Substitutions in a minibinder against a TlpA family protein disulfide reductase

The site on this Betaproteobacteria reductase poses a mixed chemical problem. A tryptophan and several aliphatic side chains offer nonpolar surface, but they lie among charged residues and exposed loop backbone. A binder must cover the former without stranding polar groups that would otherwise bond to water.

Target sequence: MRPLALAFAAAFLAACSPPLAERASLPRWQGESLADGTVLRFEASEGLVLVNVWATWCEPCRREMPSLEAAHRALAPKGIRVVGINIDRDALLAREHLRKLGLTFPNLSDPAQAIAREALGVAKLPTTIAIGRDGRVRWREESARDWSEPSRLAMIERSEAGGAP

Starting 63-residue binder: MKEEVKKELKKLIKIFKGFEIEGPGGSQSNFESFLAFLKTDEKEKKIAEEHEEELKEIFEEEQ

The predicted pose of the binder on its target:
């Protein structure tokens, strides 16, 4: 077999978007907190993280966020966190939205979309991505969901072992 | 509306269309979300309120 055929297969895979696990292999996340402007840092060793990419002008994003808060509260004792990535151009609008709804899960401001588009490869809103403690994507969900349903909470809890949603 | 304003709107449309918004409404739901995006800025909000039909034409052309 010619080495050229293997090189073409590798180049073809590199020309296509890589699998989400490789693309979302997590560098250290950092950015300004919407709560107080301090730098939030997230590292892969912290346990499973649900990353939710959203905007104030995205109606289905807003619709699901109360259930993400409920999931955050239910999953925190199990070491599982919810983190929001907000892509609004004006972070004050996002802060006001979080305040009005009483949402407490941490959120980063990403107005240049560097985290959402470049690090996470997100092209659809809302998107929720489960990232394991090894920094690898377990799954992604590109539709609004009720994240507080018991069956979904159970599925999330199983995701650290590499289970499918 | 002025050509310079159309150029700026086309830039904003490209930023907005970098994401697909989930929902049953398809292209109409996407335009309504674009109007909501514009309404986060006071100048763009006025344009959206005054020129919605022309905006929709430009939005659909920038596919």
């Amino acid at each position: 077999m010619r080495p050229l055929a293997l090189a073409f297969a590798a180049a073809f895979l590199a020309a296509c978007s890589p699998p989400l696990a490789e693309r979302a292999s997590l560098p250290r996340w950092q950015g300004e907190s919407l709560a107080d402007g301090t730098v939030l840092r997230f590292e892969a060793s912290e346990g499973l993280v649900l990353v939710n990419v959203w905007a104030t002008w995205c109606e289905p994003c807003r619709r699901e966020m109360p259930s993400l808060e409920a999931a955050h509260r239910a999953l925190a004792p199990k070491g599982i966190r919810v983190v929001g990535i907000n892509i609004d151009r004006d972070a004050l609008l996002a802060r006001e939205h979080l305040r009005k709804l009483g949402l407490t899960f941490p959120n980063l401001s990403d107005p240049a979309q560097a985290i959402a588009r470049e690090a996470l490869g997100v092209a659809k809103l809302p998107t929720t991505i489960a990232i394991g403690r090894d920094g690898r994507v377990r799954w992604r969900e590109e539709s609004a969901r009720d994240w507080s349903e018991p069956s979904r909470l159970a599925m999330i809890e199983r995701s650290e072992a590499g289970g499918a949603p | 509306m002025k050509e310079e304003v159309k150029k700026e709107l086309k830039k904003l449309i490209k930023i907005f269309k970098g994401f697909e918004i989930e929902g049953p409404g398809g292209s109409q739901s996407n335009f309504e979300s674009f109007l909501a995006f514009l309404k986060t800025d006071e100048k763009e909000k006025k344009i959206a309120e005054e020129h919605e039909e022309e905006l929709k034409e430009i939005f659909e052309e920038e596919q």

Structures and outcomes alike are computed, so a prediction rather than an assay settles every comparison. Each round modifies the working design, the best so far. Substituted positions belong to the binder, and the partners they contact belong to the target.

Round 1. G18->P and F19->M alter the end of helix 1 and the following loop. G18 makes a backbone hydrogen bond to R117, and F19 lies against I87, Q113, R117, V122, A123 and L125. The pair appears to impair predicted binding and is dropped. P18 keeps the bond, M19 exchanges Q113 for K124, and the salt bridge from binder E22 to target R63 disappears. Proline may strain the backbone, but the two effects are not separated.

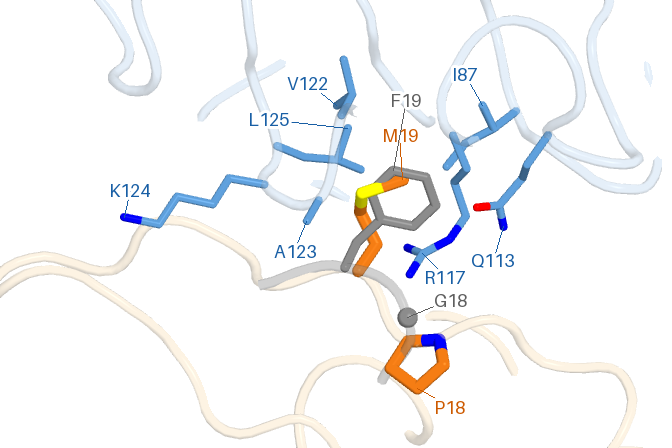
G18->P and F19->M near target I87, R117 and L125, with old side chains gray, new ones orange and target residues blue. Throughout, dashed lines are the polar contacts of just the one model drawn; a bond that most other predictions lack is treated as absent in the text.

Round 2. E20->A changes a loop residue that touches K124 and bonds backbone to backbone with A123 and L125. F37->L changes a helix 2 residue that rests on W57 and R89, its backbone bonding to the latter. Predicted affinity falls sharply, and the starting design stays. No reliable pose emerges; losing either the carboxylate or the ring could be responsible.

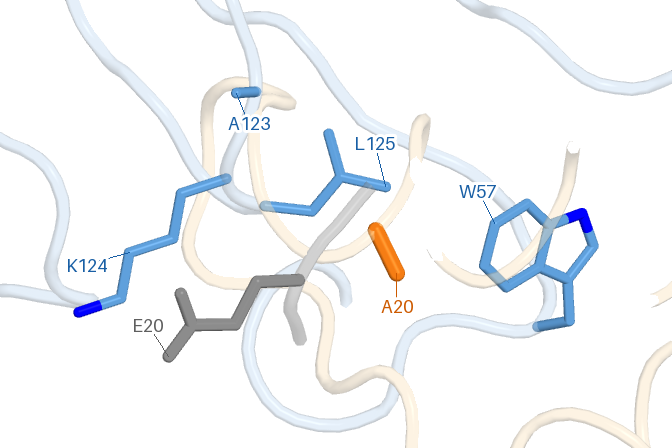
E20->A, overlaid on the earlier pose, with target A123, K124 and L125.

Round 3. I21->V shortens a loop side chain contacting W57, P60 and L125, while F37->I replaces the ring against W57 and R89. This binder is predicted to bind much less tightly and is discarded. Its placement is uncertain, possibly because both substitutions withdraw nonpolar surface from W57.

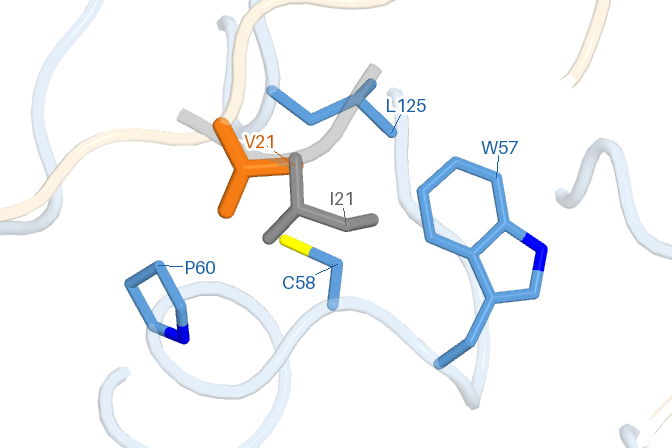
I21->V with target W57, C58, P60 and L125.

Round 4. The binder is changed by E22->D and F37->R. E22, in the loop, forms a salt bridge with R63, touches K124 and S143, and pairs with the L125 backbone; F37 meets W57 and R89. What follows is severe impairment of modelled binding, so neither is kept. No dependable complex is predicted. An arginine beside target R89 could be repelled.

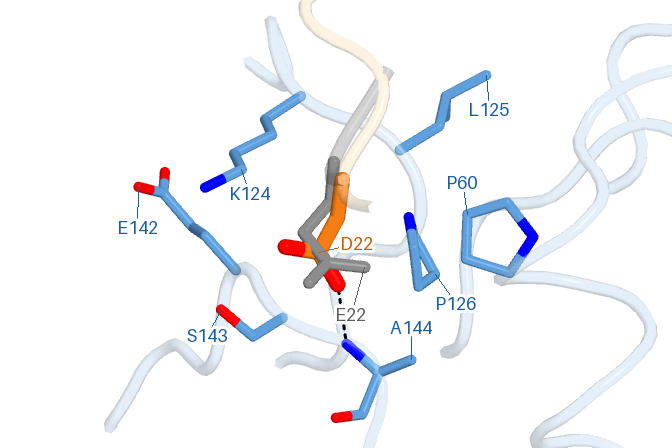
E22->D with target K124, L125 and S143.

Round 5. E22->S removes the charge paired with R63, and D41->W enlarges a loop residue that only grazes R89. Given these, the binder is expected to bind far worse, and the working design stands. With no credible pose, the contacts cannot explain the loss.

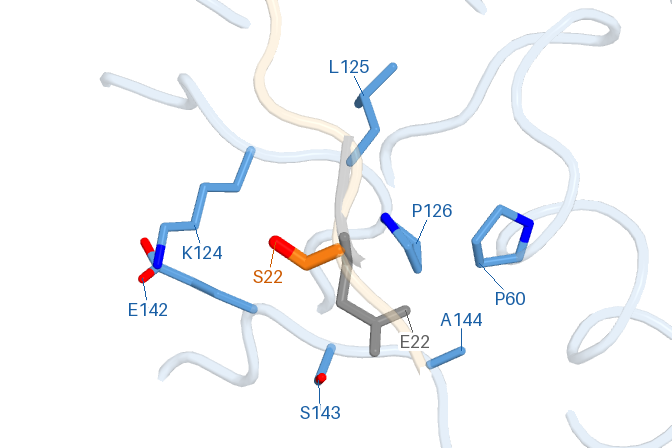
E22->S with target P60, K124 and L125.

Round 6. E22->Q neutralizes the partner of R63, and F37->H puts a more polar ring where phenylalanine meets W57 and R89. The pair appears to weaken predicted binding greatly and is set aside. The pose is unresolved. Histidine may cover W57 poorly, although the glutamine could also contribute.

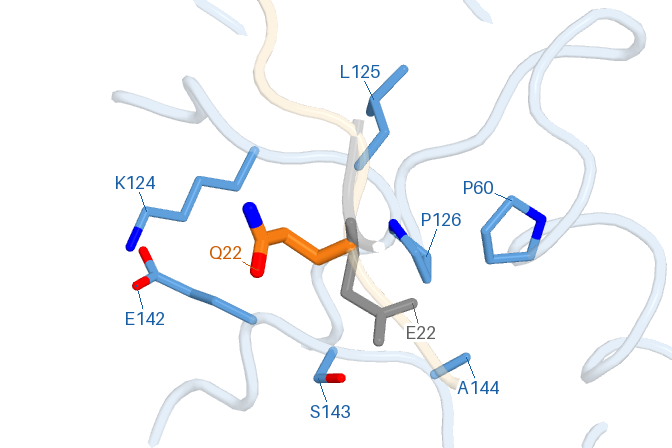
E22->Q with target K124, L125 and S143.

Round 7. I15->V trims a helix 1 residue marginally touching Q113, and E44->F replaces the helix 3 glutamate that forms a salt bridge with R89. Computed affinity drops steeply, and the variant is abandoned. It has no trustworthy pose. The lost charge pair is a plausible cause, since I15 makes so little contact.

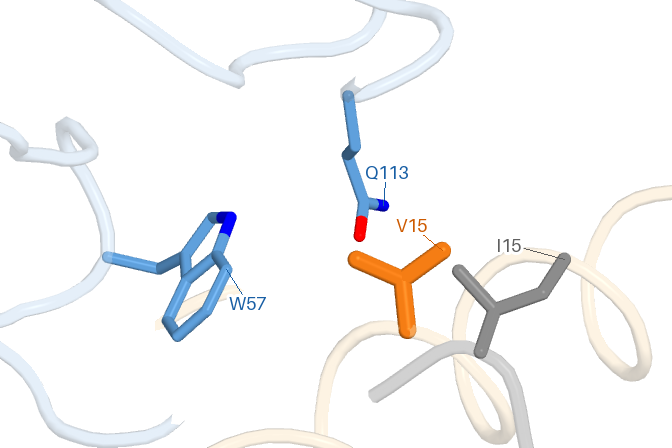
I15->V with target W57 and Q113.

Round 8. I15->Q makes the residue near Q113 polar, and E20->D shortens the acid lying against K124. The binder is predicted to bind less tightly, so the working design is unchanged. Q15 just brushes R89, while D20 keeps the K124 contact and both backbone bonds. These contacts do not account for the decline.

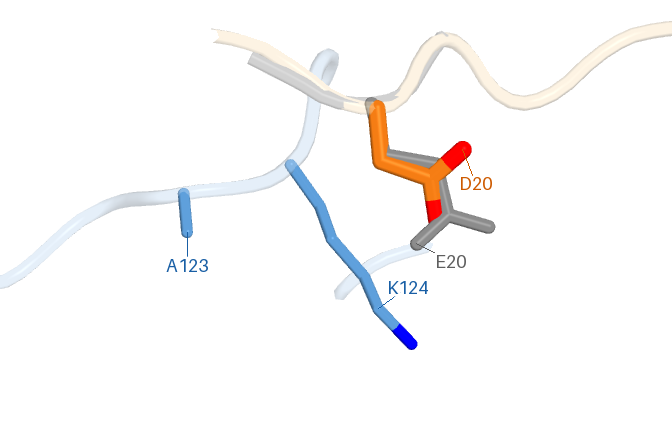
E20->D with target A123 and K124.

Round 9. F19->H replaces the ring nestled among I87, V122 and L125, and T40->L replaces a loop residue that hydrogen bonds to R89 and touches L93. A large loss of predicted binding follows, and both are rejected. The binder cannot be placed reliably. Burying polar histidine among those aliphatic side chains is probably costly.

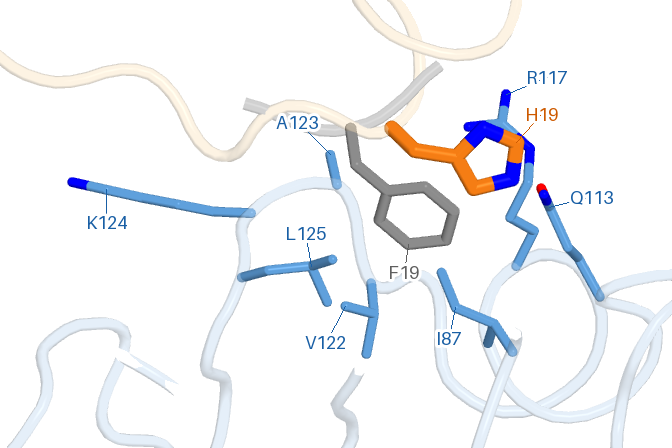
F19->H, overlaid on the earlier pose, with target I87, V122 and L125.

Round 10. I21->W enlarges the side chain against W57, P60 and L125, while S33->V alters a helix 2 residue at the edge of W57. This binder is expected to bind much worse and is not retained. No convincing pose results. The indole may be too bulky for the space that isoleucine fills.

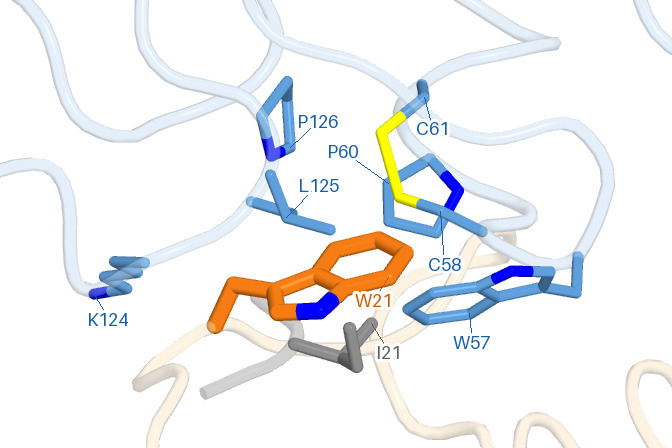
I21->W, overlaid on the earlier pose, with target W57, C58, P60 and L125.

Round 11. E20->L removes the acid beside K124, and F37->L removes the ring against W57 and R89. Together they appear to impair modelled binding severely, leaving the starting design in place. The pose is again uncertain. As in round 2, neither substitution can be blamed alone.

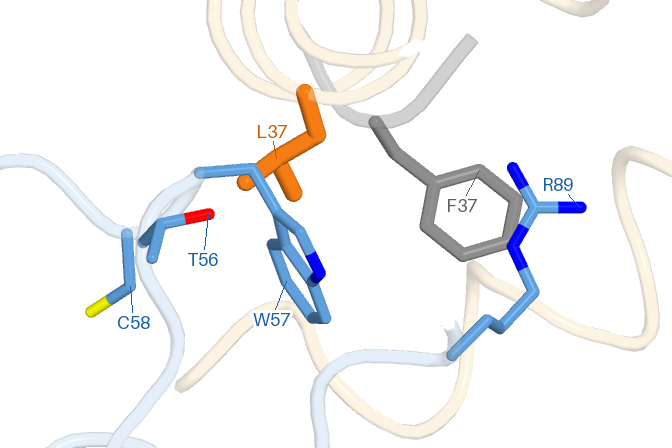
F37->L, overlaid on the earlier pose, with target W57 and R89.

Round 12. A36->L extends a helix 2 side chain touching W57, and D41->N neutralizes the aspartate grazing R89. Predicted affinity rises, and this variant becomes the working design. L36 still contacts W57, N41 has no persistent partner, and binder I21 loses contact with target L125. Leucine may cover more of the indole, though asparagine could share the credit.

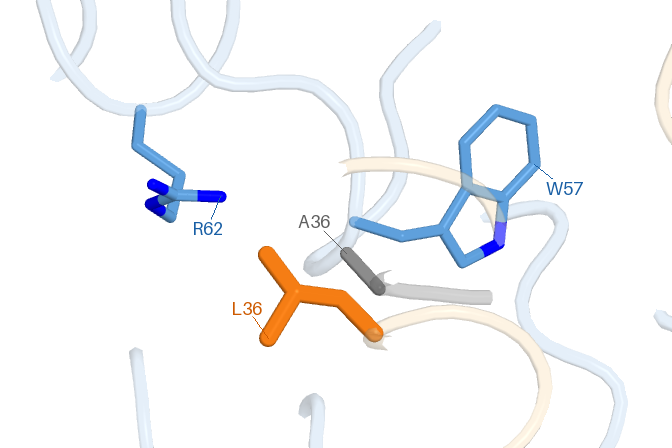
A36->L with target W57 and R62.

Round 13. L12->S changes a helix 1 residue barely reaching R89, and E20->K reverses the charge beside K124. The binder is predicted to bind far less tightly, and both are discarded. S12 remains marginal; K20 keeps its backbone bonds but loses the K124 contact. Repulsion between the lysines is plausible, as is destabilization of helix 1 by serine.

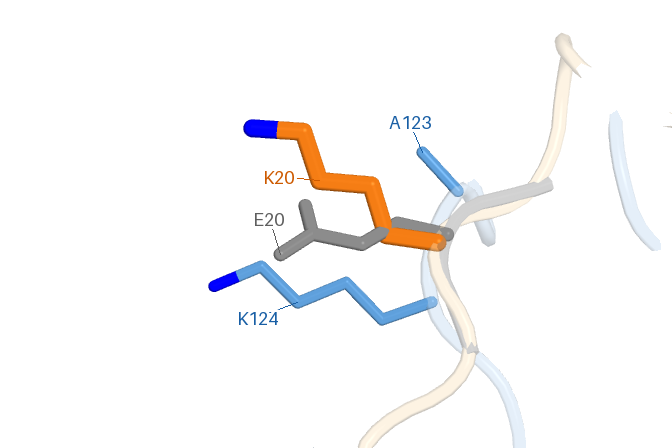
E20->K with target A123 and K124.

Round 14. The binder is changed by F19->M and E22->R. F19 now touches W57 as well as its original partners, and E22 contacts R63, S143 and the L125 backbone. What follows is enhanced predicted binding, and both are carried forward. M19 keeps every partner except W57. R22 gives up R63 and S143, retains the backbone bond and lies against K124, which binder E20 releases. Binder I21 gains target C58. Flexible methionine may let the loop settle differently, but it accompanied a loss in round 1, so the gain cannot be assigned to it alone.

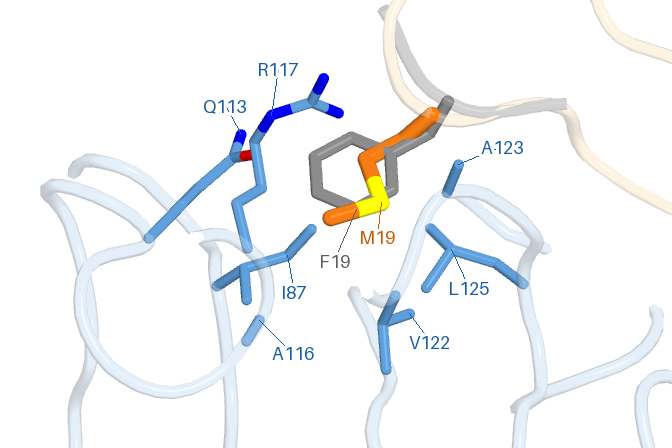
F19->M with target I87, R117, V122 and L125.

Round 15. E20->L replaces the residue paired with the A123 and L125 backbone, and S33->G removes the side chain bordering W57. The binder is expected to bind far worse, so the round 14 design stays. No firm pose is found. Leucine may suit the charged surroundings poorly, and glycine may loosen helix 2.

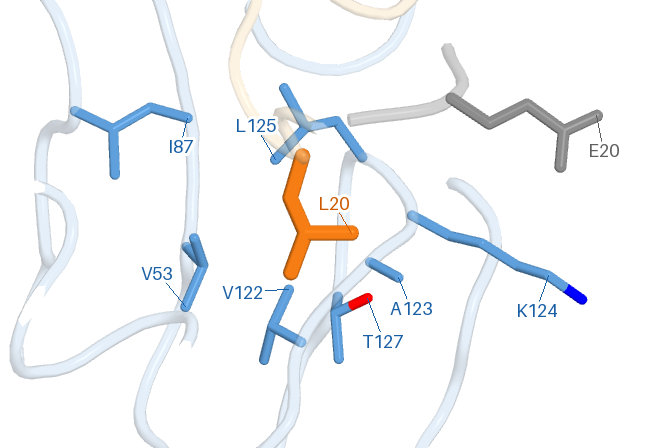
E20->L, overlaid on the earlier pose, with target A123, K124 and L125.

Round 16. I21->V shortens the side chain against W57, C58 and P60, and E44->P removes the partner of R89. The pair appears to weaken predicted binding greatly and is dropped. The complex is poorly defined. Reduced packing, the lost salt bridge and a proline in helix 3 could each contribute.

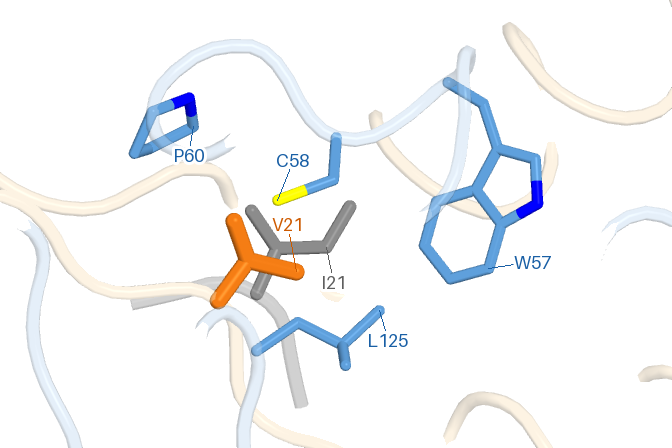
I21->V with target W57, C58 and P60.

Round 17. K39->I changes a helix 2 residue touching L93, and T40->N changes its neighbor, now against D90 and L93. Computed affinity falls, and the working design stands. I39 makes no lasting contact, while N40 keeps L93, loses D90 and hydrogen bonds to T56. The new bond may not repay the lost packing.

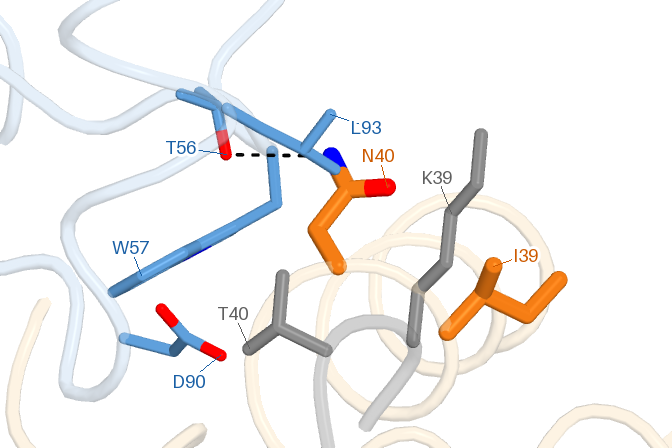
K39->I and T40->N with target T56, D90 and L93.

The best design comes from round 14 and carries F19->M, E22->R, A36->L and D41->N. It is predicted to bind far better than the start, with a confidently modelled interface.

Final sequence: MKEEVKKELKKLIKIFKGMEIRGPGGSQSNFESFLLFLKTNEKEKKIAEEHEEELKEIFEEEQ

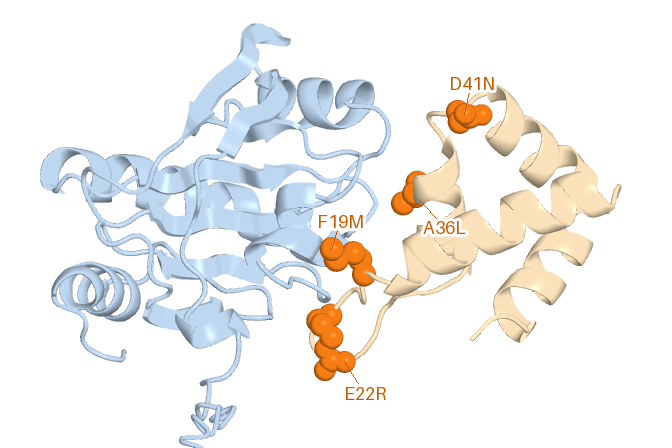
The final complex, with the target pale blue, the binder pale orange and side chains that differ from the start as orange spheres.

The predictions favor nonpolar cover for target W57, supplied by binder F16, I21, L36 and F37, and a nonpolar side chain, methionine or phenylalanine, at binder position 19 against target I87, V122 and L125. Binder positions 18, 20 and 22 anchor the loop through backbone bonds to target R117, A123 and L125. Arginine serves at position 22, so the salt bridge to target R63 seems dispensable. Binder E44 supplies an acid for target R89, while binder K39 and T40 cover target L93.

They disfavor resizing binder I21, replacing its F37, E20 or E44, and placing histidine at position 19. Because every substitution is tested with a partner, these preferences remain inferences from pairs.